# Side-chain choices in a minibinder for a DUF6933 domain-containing protein

Target, a DUF6933 domain-containing protein: MYLDIATKAKSLFKNFPKVSDPETAAQTAVVNPLFSWHISTIQKNKFIVFNNDGCSLHVVIKSSTEQAQVGADFWAMLEQLWLQWSLDRQLFEQYRTKAKPFVVIQNMNRTVAKILSKTIRDHELNAKKTKPDDASLLRLSSLLTDDLQPQNGGW

Starting binder: PGLVEILRRIGYGGPRDEELLRELKEYLKKPINRVLFSFVFDIYMFDAEEEETIRRYRALRRWARRQ

Predicted complex (target, then binder):
Amino acid sequence: MYLDIATKAKSLFKNFPKVSDPETAAQTAVVNPLFSWHISTIQKNKFIVFNNDGCSLHVVIKSSTEQAQVGADFWAMLEQLWLQWSLDRQLFEQYRTKAKPFVVIQNMNRTVAKILSKTIRDHELNAKKTKPDDASLLRLSSLLTDDLQPQNGGW
Amino acid sequence: PGLVEILRRIGYGGPRDEELLRELKEYLKKPINRVLFSFVFDIYMFDAEEEETIRRYRALRRWARRQ
Repeated sequence: MYLDIATKAKSLFKNFPKVSDPETAAQTAVVNPLFSWHISTIQKNKFIVFNNDGCSLHVVIKSSTEQAQVGADFWAMLEQLWLQWSLDRQLFEQYRTKAKPFVVIQNMNRTVAKILSKTIRDHELNAKKTKPDDASLLRLSSLLTDDLQPQNGGW
Repeated sequence: PGLVEILRRIGYGGPRDEELLRELKEYLKKPINRVLFSFVFDIYMFDAEEEETIRRYRALRRWARRQ
């Protein structure tokens, strides 16, 4: 999965694998944004915010510099969101099975980056109040997702 | 009917049912359901190999954007 990292979040992803061909990766993400996400942070890098490149889907987790921990927390939160929205479990497994490990790209799609920044600013009070427990992160993930914005290929 | 069943009936050769499209239009009235439709739709499209299936899904996406 491609991660397009905001400048303020770069230090959290320093040890993540980087794509070998950024131009090909960026074009792949434009054509098939399903497995591409933009990354920002809130509360001075305390939480990571994922925004899907194809729609307004957001996932908020606790920050970690460990790729395995970020991966585990991302999938756990996405599964909780999936259950909250009563979506078909089989679809979640299809998505998870096809997902490749995280790889970092940067500054390849600034339109989604600007949308993510605006969404975080529009919810600043809720973002500042969010605590590190699963229920609080699930609530913020849901709140940011419900903020429908025009995005790549989605709407 | 759930979103998965709607997509299955349209994408895999079922007739385009006006009642089914009306139900989908009602589903899409809520912003969250537009996000969920987009994400689920992209999962179905990812593995689509038949030209007729791809064409049906693309036509459905265009229709959904106009609602």

All structures and binding effects here are computed predictions that would need confirming by experiment.

## Binder helices 2, 3 and 4

Problem 1. Hypothetically, would R65Q make this binder worse at binding the target or better?

Solution. Neither: predicted binding is about the same, and the starting design stays. Binder R65, in helix 4, only grazes target G154 and W155. Glutamine drops the positive charge and rests against W155, but that contact brings no evident benefit.

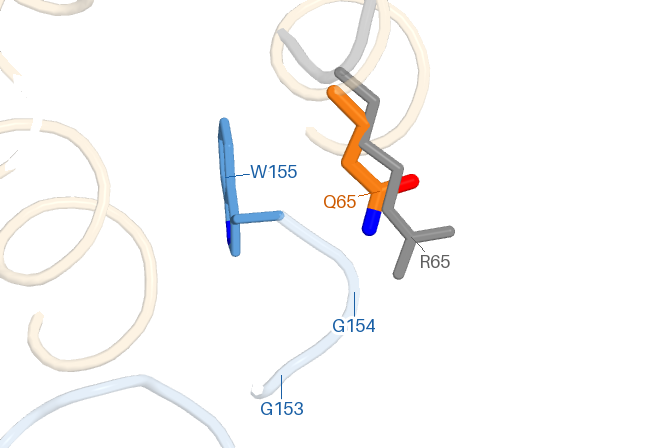
R65Q near target G153, G154 and W155, with the old side chain gray, the new one orange and target residues blue. Only one of the repeated predictions is pictured each time, with dashes for its possible hydrogen bonds; the text counts only contacts that most of the models share.

Problem 2. Does the F39Y+D42P variant bind the target more tightly than the starting design?

Solution. No; predicted binding is far weaker, so the pair is dropped. Binder F39, in helix 3, sits in a largely hydrophobic pocket of target L34, N52, C55, L57, W82 and Y95, while binder D42 lies against L34. The variant cannot be placed reliably on the target. Tyrosine may bury an unpaired hydroxyl and proline may distort the helix, but this round cannot separate the two.

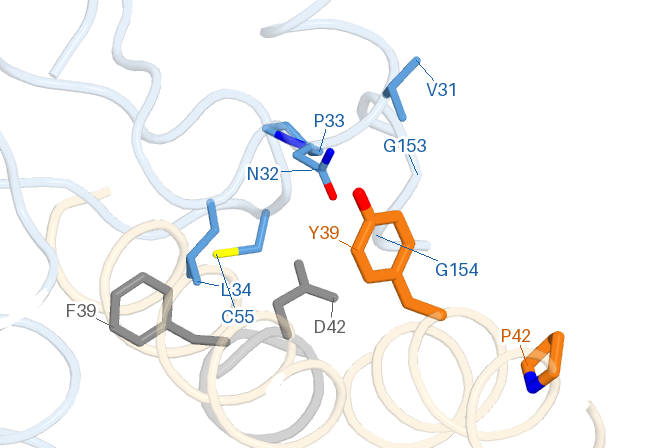
F39Y+D42P laid onto the earlier design's pose, near target N32, P33, L34 and C55.

Problem 3. How is the thermodynamic favourability of binding affected by L28A+I43Q?

Solution. It is predicted to fall steeply, and neither change is kept. Binder L28, in helix 2, only brushes target W155, whereas binder I43 meets target L34 and Y95. The variant has no dependable bound structure. Glutamine may be too polar for that hydrophobic patch, and alanine may loosen the binder's own packing.

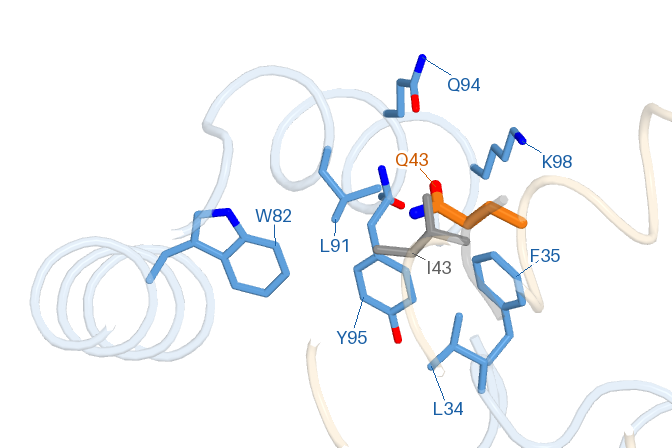
I43Q with target L34, F35, W82, L91 and Y95.

## The surface around target W85, L87 and D88

Problem 4. Would you expect V4T+L36I to help this binder engage the target?

Solution. Yes, it is predicted to help greatly, and this becomes the best design so far. Binder V4, in helix 1, touches target D88 and L91; threonine keeps only D88. In binder helix 3, isoleucine at 36 meets target W85 and L87, as leucine did. Elsewhere, binder L3 gains contact with target L87, binder I32 with target D146, and binder F46 with target N32.

A hydroxyl may suit the acidic D88 better than a methyl, and isoleucine's branching may seat the helix differently. Neither change can be credited alone.

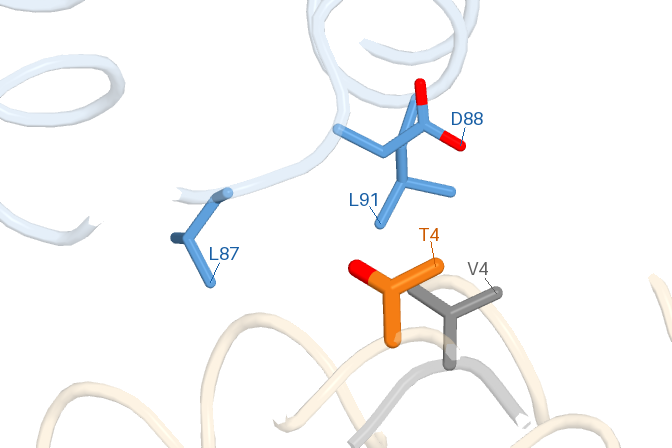
V4T with target L87, D88 and L91.

## The central pocket and its rim

Problem 5. Does F37I+F39M+R61W favour binding or disfavour it?

Solution. It strongly disfavours predicted binding, so the V4T+L36I design stands. Binder F37 and R61 both lean on target W155, and binder F39 fills the pocket, now reaching target W37 too. The new contacts cannot be modelled with confidence. Flexible methionine may be a poor stand-in for a flat ring, although the changes beside W155 could also be responsible.

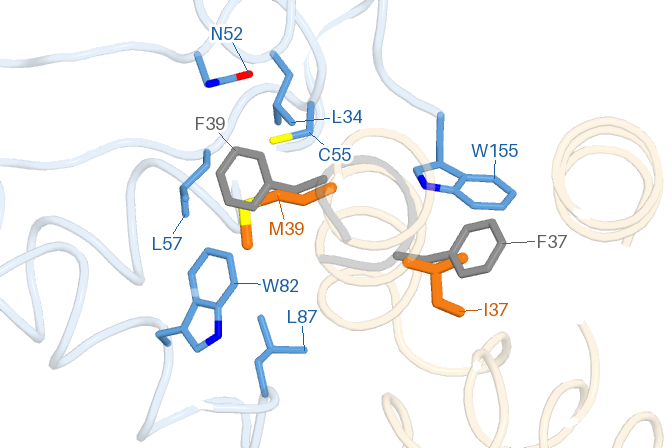
F37I+F39M with target L34, C55, L57, W82 and W155.

Problem 6. True or false: D42I would cost the binder some of its binding to the target.

Solution. True; the predicted loss is large, and D42 stays. Binder D42 touches target L34, so a hydrophobic replacement might look attractive, yet the variant finds no convincing position on the target. That contact does not explain the loss. Aspartate's charge or shape may matter at this edge of the pocket.

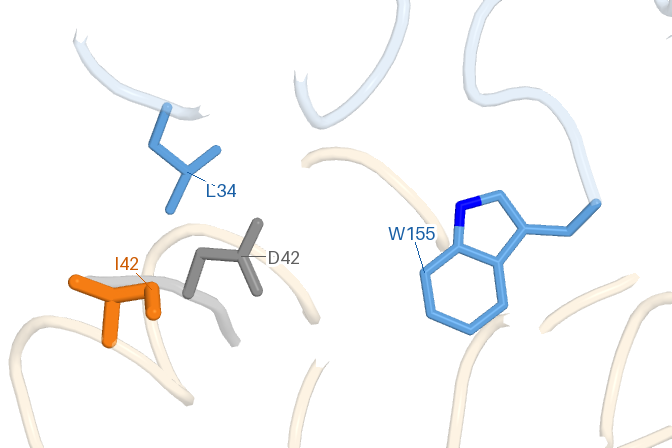
D42I with target L34 and W155.

Problem 7. Hypothetically, would Y44V leave this binder worse or better at binding?

Solution. Neither, by prediction, so Y44 is retained. Tyrosine and valine at this helix 3 position both contact target L91. A small hydrophobic side chain apparently serves as well here as an aromatic ring.

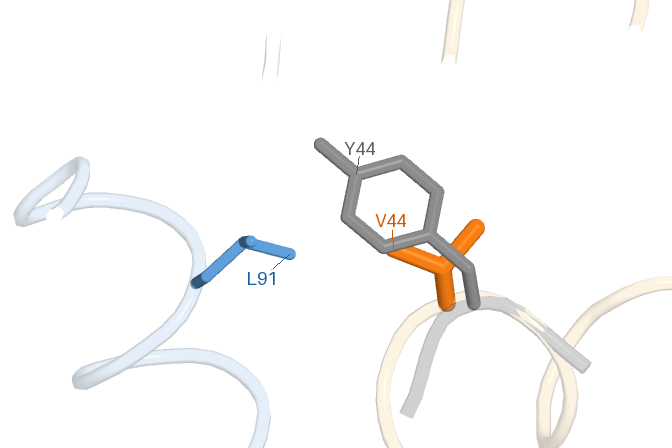
Y44V with target L91.

Problem 8. Does the P31V+S38N variant bind more tightly than the best design so far?

Solution. No; computed binding is much weaker, and both changes are set aside. Binder P31, early in helix 3, touches target L148. Binder S38 lies against target W155 and hydrogen-bonds to it. The variant's placement is uncertain, but asparagine may be too long to reproduce serine's bond, and removing proline may alter how the helix begins.

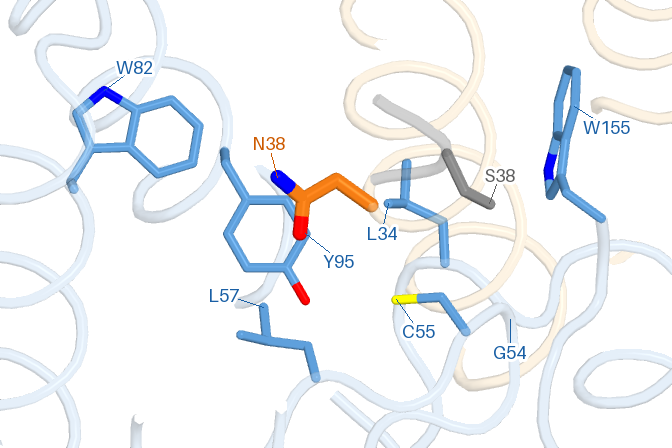
S38N laid onto the earlier design's pose, near target G54, C55 and W155.

## Binder helices 1, 3 and 4

Problem 9. How does R8Y+A64F affect the thermodynamic favourability of binding?

Solution. It is predicted to be essentially unaffected, and the pair is not carried forward. Binder R8 forms a salt bridge with target D88, whereas tyrosine makes no lasting target contact. Binder position 64 touches target W155 as either alanine or phenylalanine, and binder D42 now reaches W155 as well. The salt bridge may be dispensable, or losses and gains may cancel.

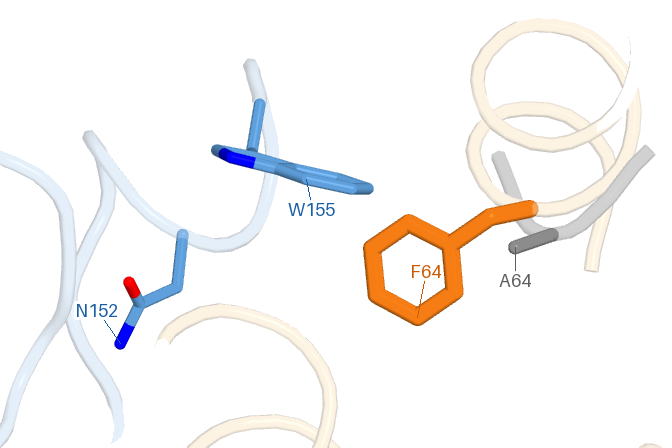
A64F with target N152 and W155.

Problem 10. Would you expect I36E+F39Y to help the binder engage its target?

Solution. No, it is expected to hinder engagement severely, and it is dropped. Binder I36 covers target W85 and L87, next to the pocket holding binder F39. No trustworthy complex emerges for the variant. Both changes bring polar groups to mostly nonpolar surfaces, where the cost of shedding water probably goes unrepaid.

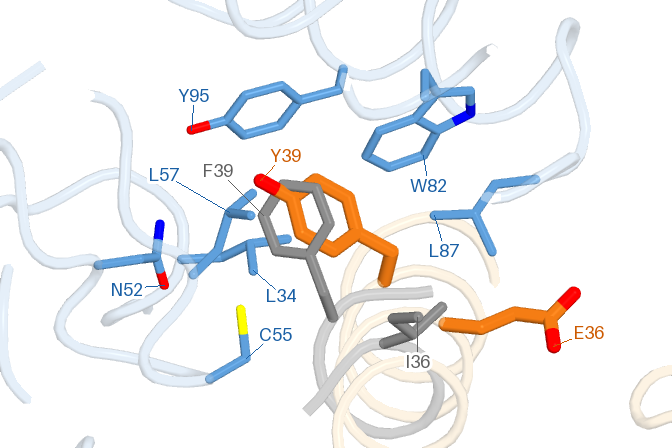
I36E+F39Y with target L34, L57, W82, L87 and Y95.

Problem 11. Does Y12A+G14D+F41Y favour binding or disfavour it?

Solution. It favours predicted binding, and these changes join V4T+L36I in the best design so far. Binder positions 12, in helix 1, and 14, in a loop, make no persistent target contact before or after. Binder F41 touches target W155, while tyrosine in this model does not do so steadily. The contacts leave the gain unexplained; an effect on the binder's own fold is possible.

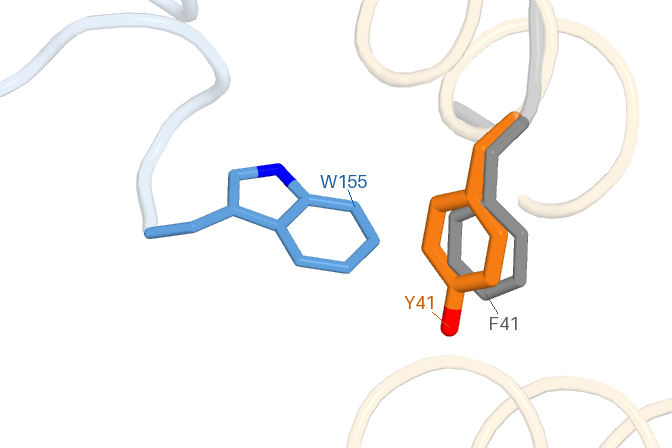
F41Y with target W155.

## Along the binding face of helix 3

Problem 12. True or false: V35T+F39H would cost the binder some of its binding.

Solution. True; much of the predicted binding is lost, and the pair is discarded. Binder V35 nestles against target C55, S56, L57 and T145, beside binder F39 in the pocket. How the variant would sit is unresolved. Threonine and histidine roughly echo the old shapes but are more polar, suggesting that this region needs hydrophobic character as well as fit.

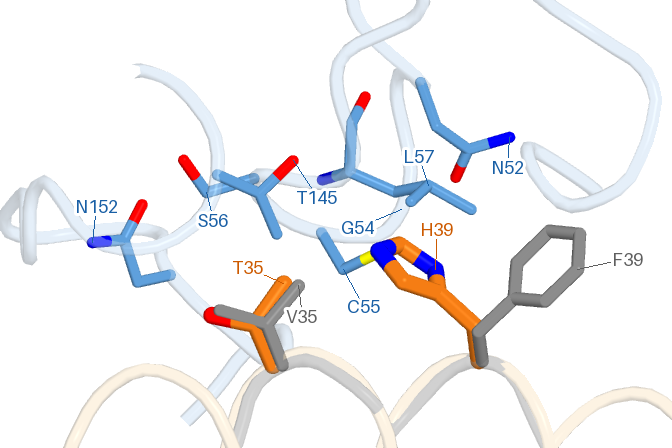
V35T+F39H laid onto the earlier design's pose, near target N52, C55, S56, L57 and T145.

Problem 13. Hypothetically, would D42N make binding worse or better?

Solution. Worse, according to the prediction, so D42 stays. Asparagine touches target L34 just as aspartate does. With size and contact preserved, the lost negative charge is a plausible cause, which also fits D42I, although no charged target partner is evident.

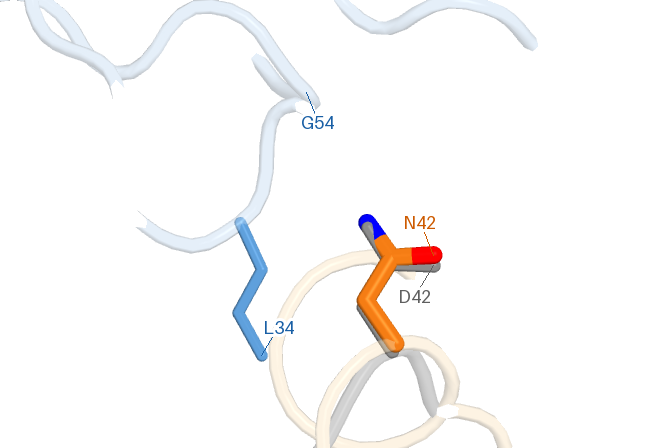
D42N with target L34 and G54.

Problem 14. Does the L3F+I32V+D42G variant hold the target more tightly than the best design so far?

Solution. No; modelled binding is far weaker, and none of these changes is kept. Phenylalanine at binder position 3 loses leucine's contact with target L87. Binder I32 meets target W85, T145 and D146, with a backbone hydrogen bond to D146; the shorter valine retains only W85. Glycine at binder position 42 scarcely reaches target L34.

Binder V35 also loses target C55, binder F39 loses target N52, and binder I43 loses target L34. Such widespread losses suggest that helix 3 sits less snugly, though no single change can be blamed.

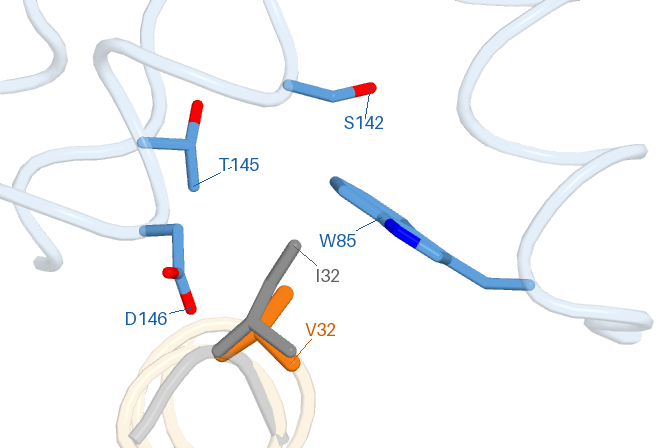
I32V with target W85, S142, T145 and D146.

Problem 15. What does I36L+F39S+F46A do to the thermodynamic favourability of binding?

Solution. It drops sharply in the prediction, and the variant is set aside. Binder I36 contacts target W85 and L87, binder F39 occupies the pocket, and binder F46 spans target N32, L34, F35 and K98. No reliable arrangement is found after the changes. Replacing both rings with small side chains probably removes much hydrophobic packing, while the effect of restoring leucine is unknown.

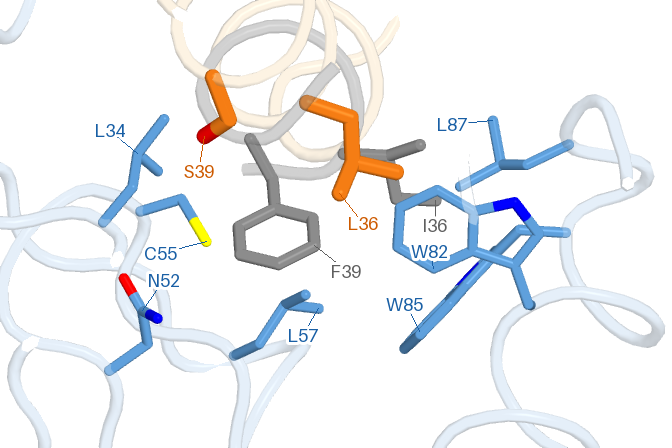
I36L+F39S with target L34, L57, W82, W85 and L87.

Problem 16. Would you expect D47L to help this binder engage the target?

Solution. Yes, it is predicted to help, and it is kept. Binder D47 forms a salt bridge with target K98; leucine gives that up and lies against target Q94. Binder T4 gains a hydrogen bond to the backbone of target D88, while binder V40, F46 and A64 lose contact with target L91, N32 and W155, respectively. Exposed salt bridges often contribute little, so leucine's packing and stronger preference for helices may outweigh the losses.

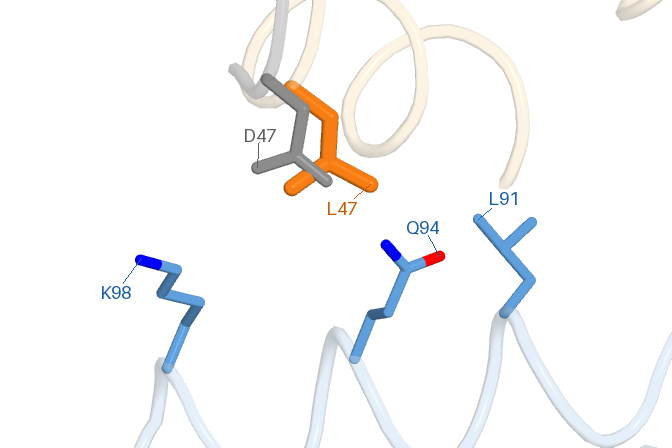
D47L with target L91, Q94 and K98.

## The interface as a whole

The best design overall carries V4T+Y12A+G14D+L36I+F41Y+D47L. Its interface is modelled with confidence, and it is predicted to bind far better than the starting design.

Final binder: PGLTEILRRIGAGDPRDEELLRELKEYLKKPINRVIFSFVYDIYMFLAEEEETIRRYRALRRWARRQ

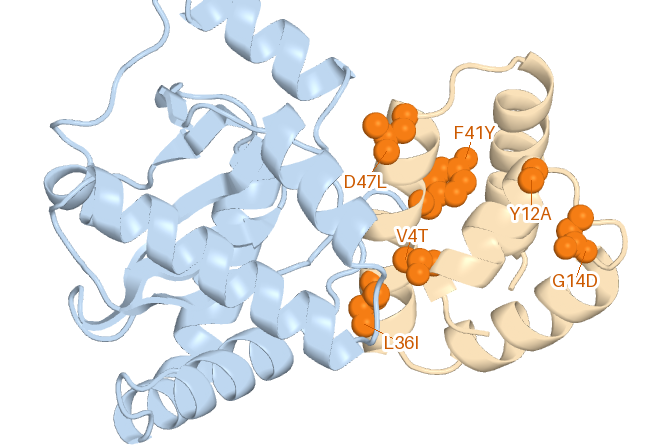
The final complex, with the target pale blue, the binder pale orange and side chains that differ from the start as orange spheres.

The predictions favour a largely hydrophobic face on binder helix 3, centred on F39 in the pocket around target L34, L57, W82 and Y95. Aliphatic I32, V35, I36 and I43 extend that face, and aromatic F46 covers target L34, F35 and K98. Binder F37, S38, R61 and, in the final model, Y41 surround target W155.

At the edges, the predictions favour aspartate at binder position 42 and leucine over aspartate at 47. They also favour T4 with I36, and A12 with D14 and Y41, each supported only as a group. Binder positions 44 and 65 tolerate the replacements tried, as do 8 and 64 together.

They argue against replacing binder D42, making the hydrophobic face more polar, or shrinking its central side chains. Every variant lacking binder F39 fares far worse, although each also carries other changes, so keeping that ring is the best-supported choice for predicted binding.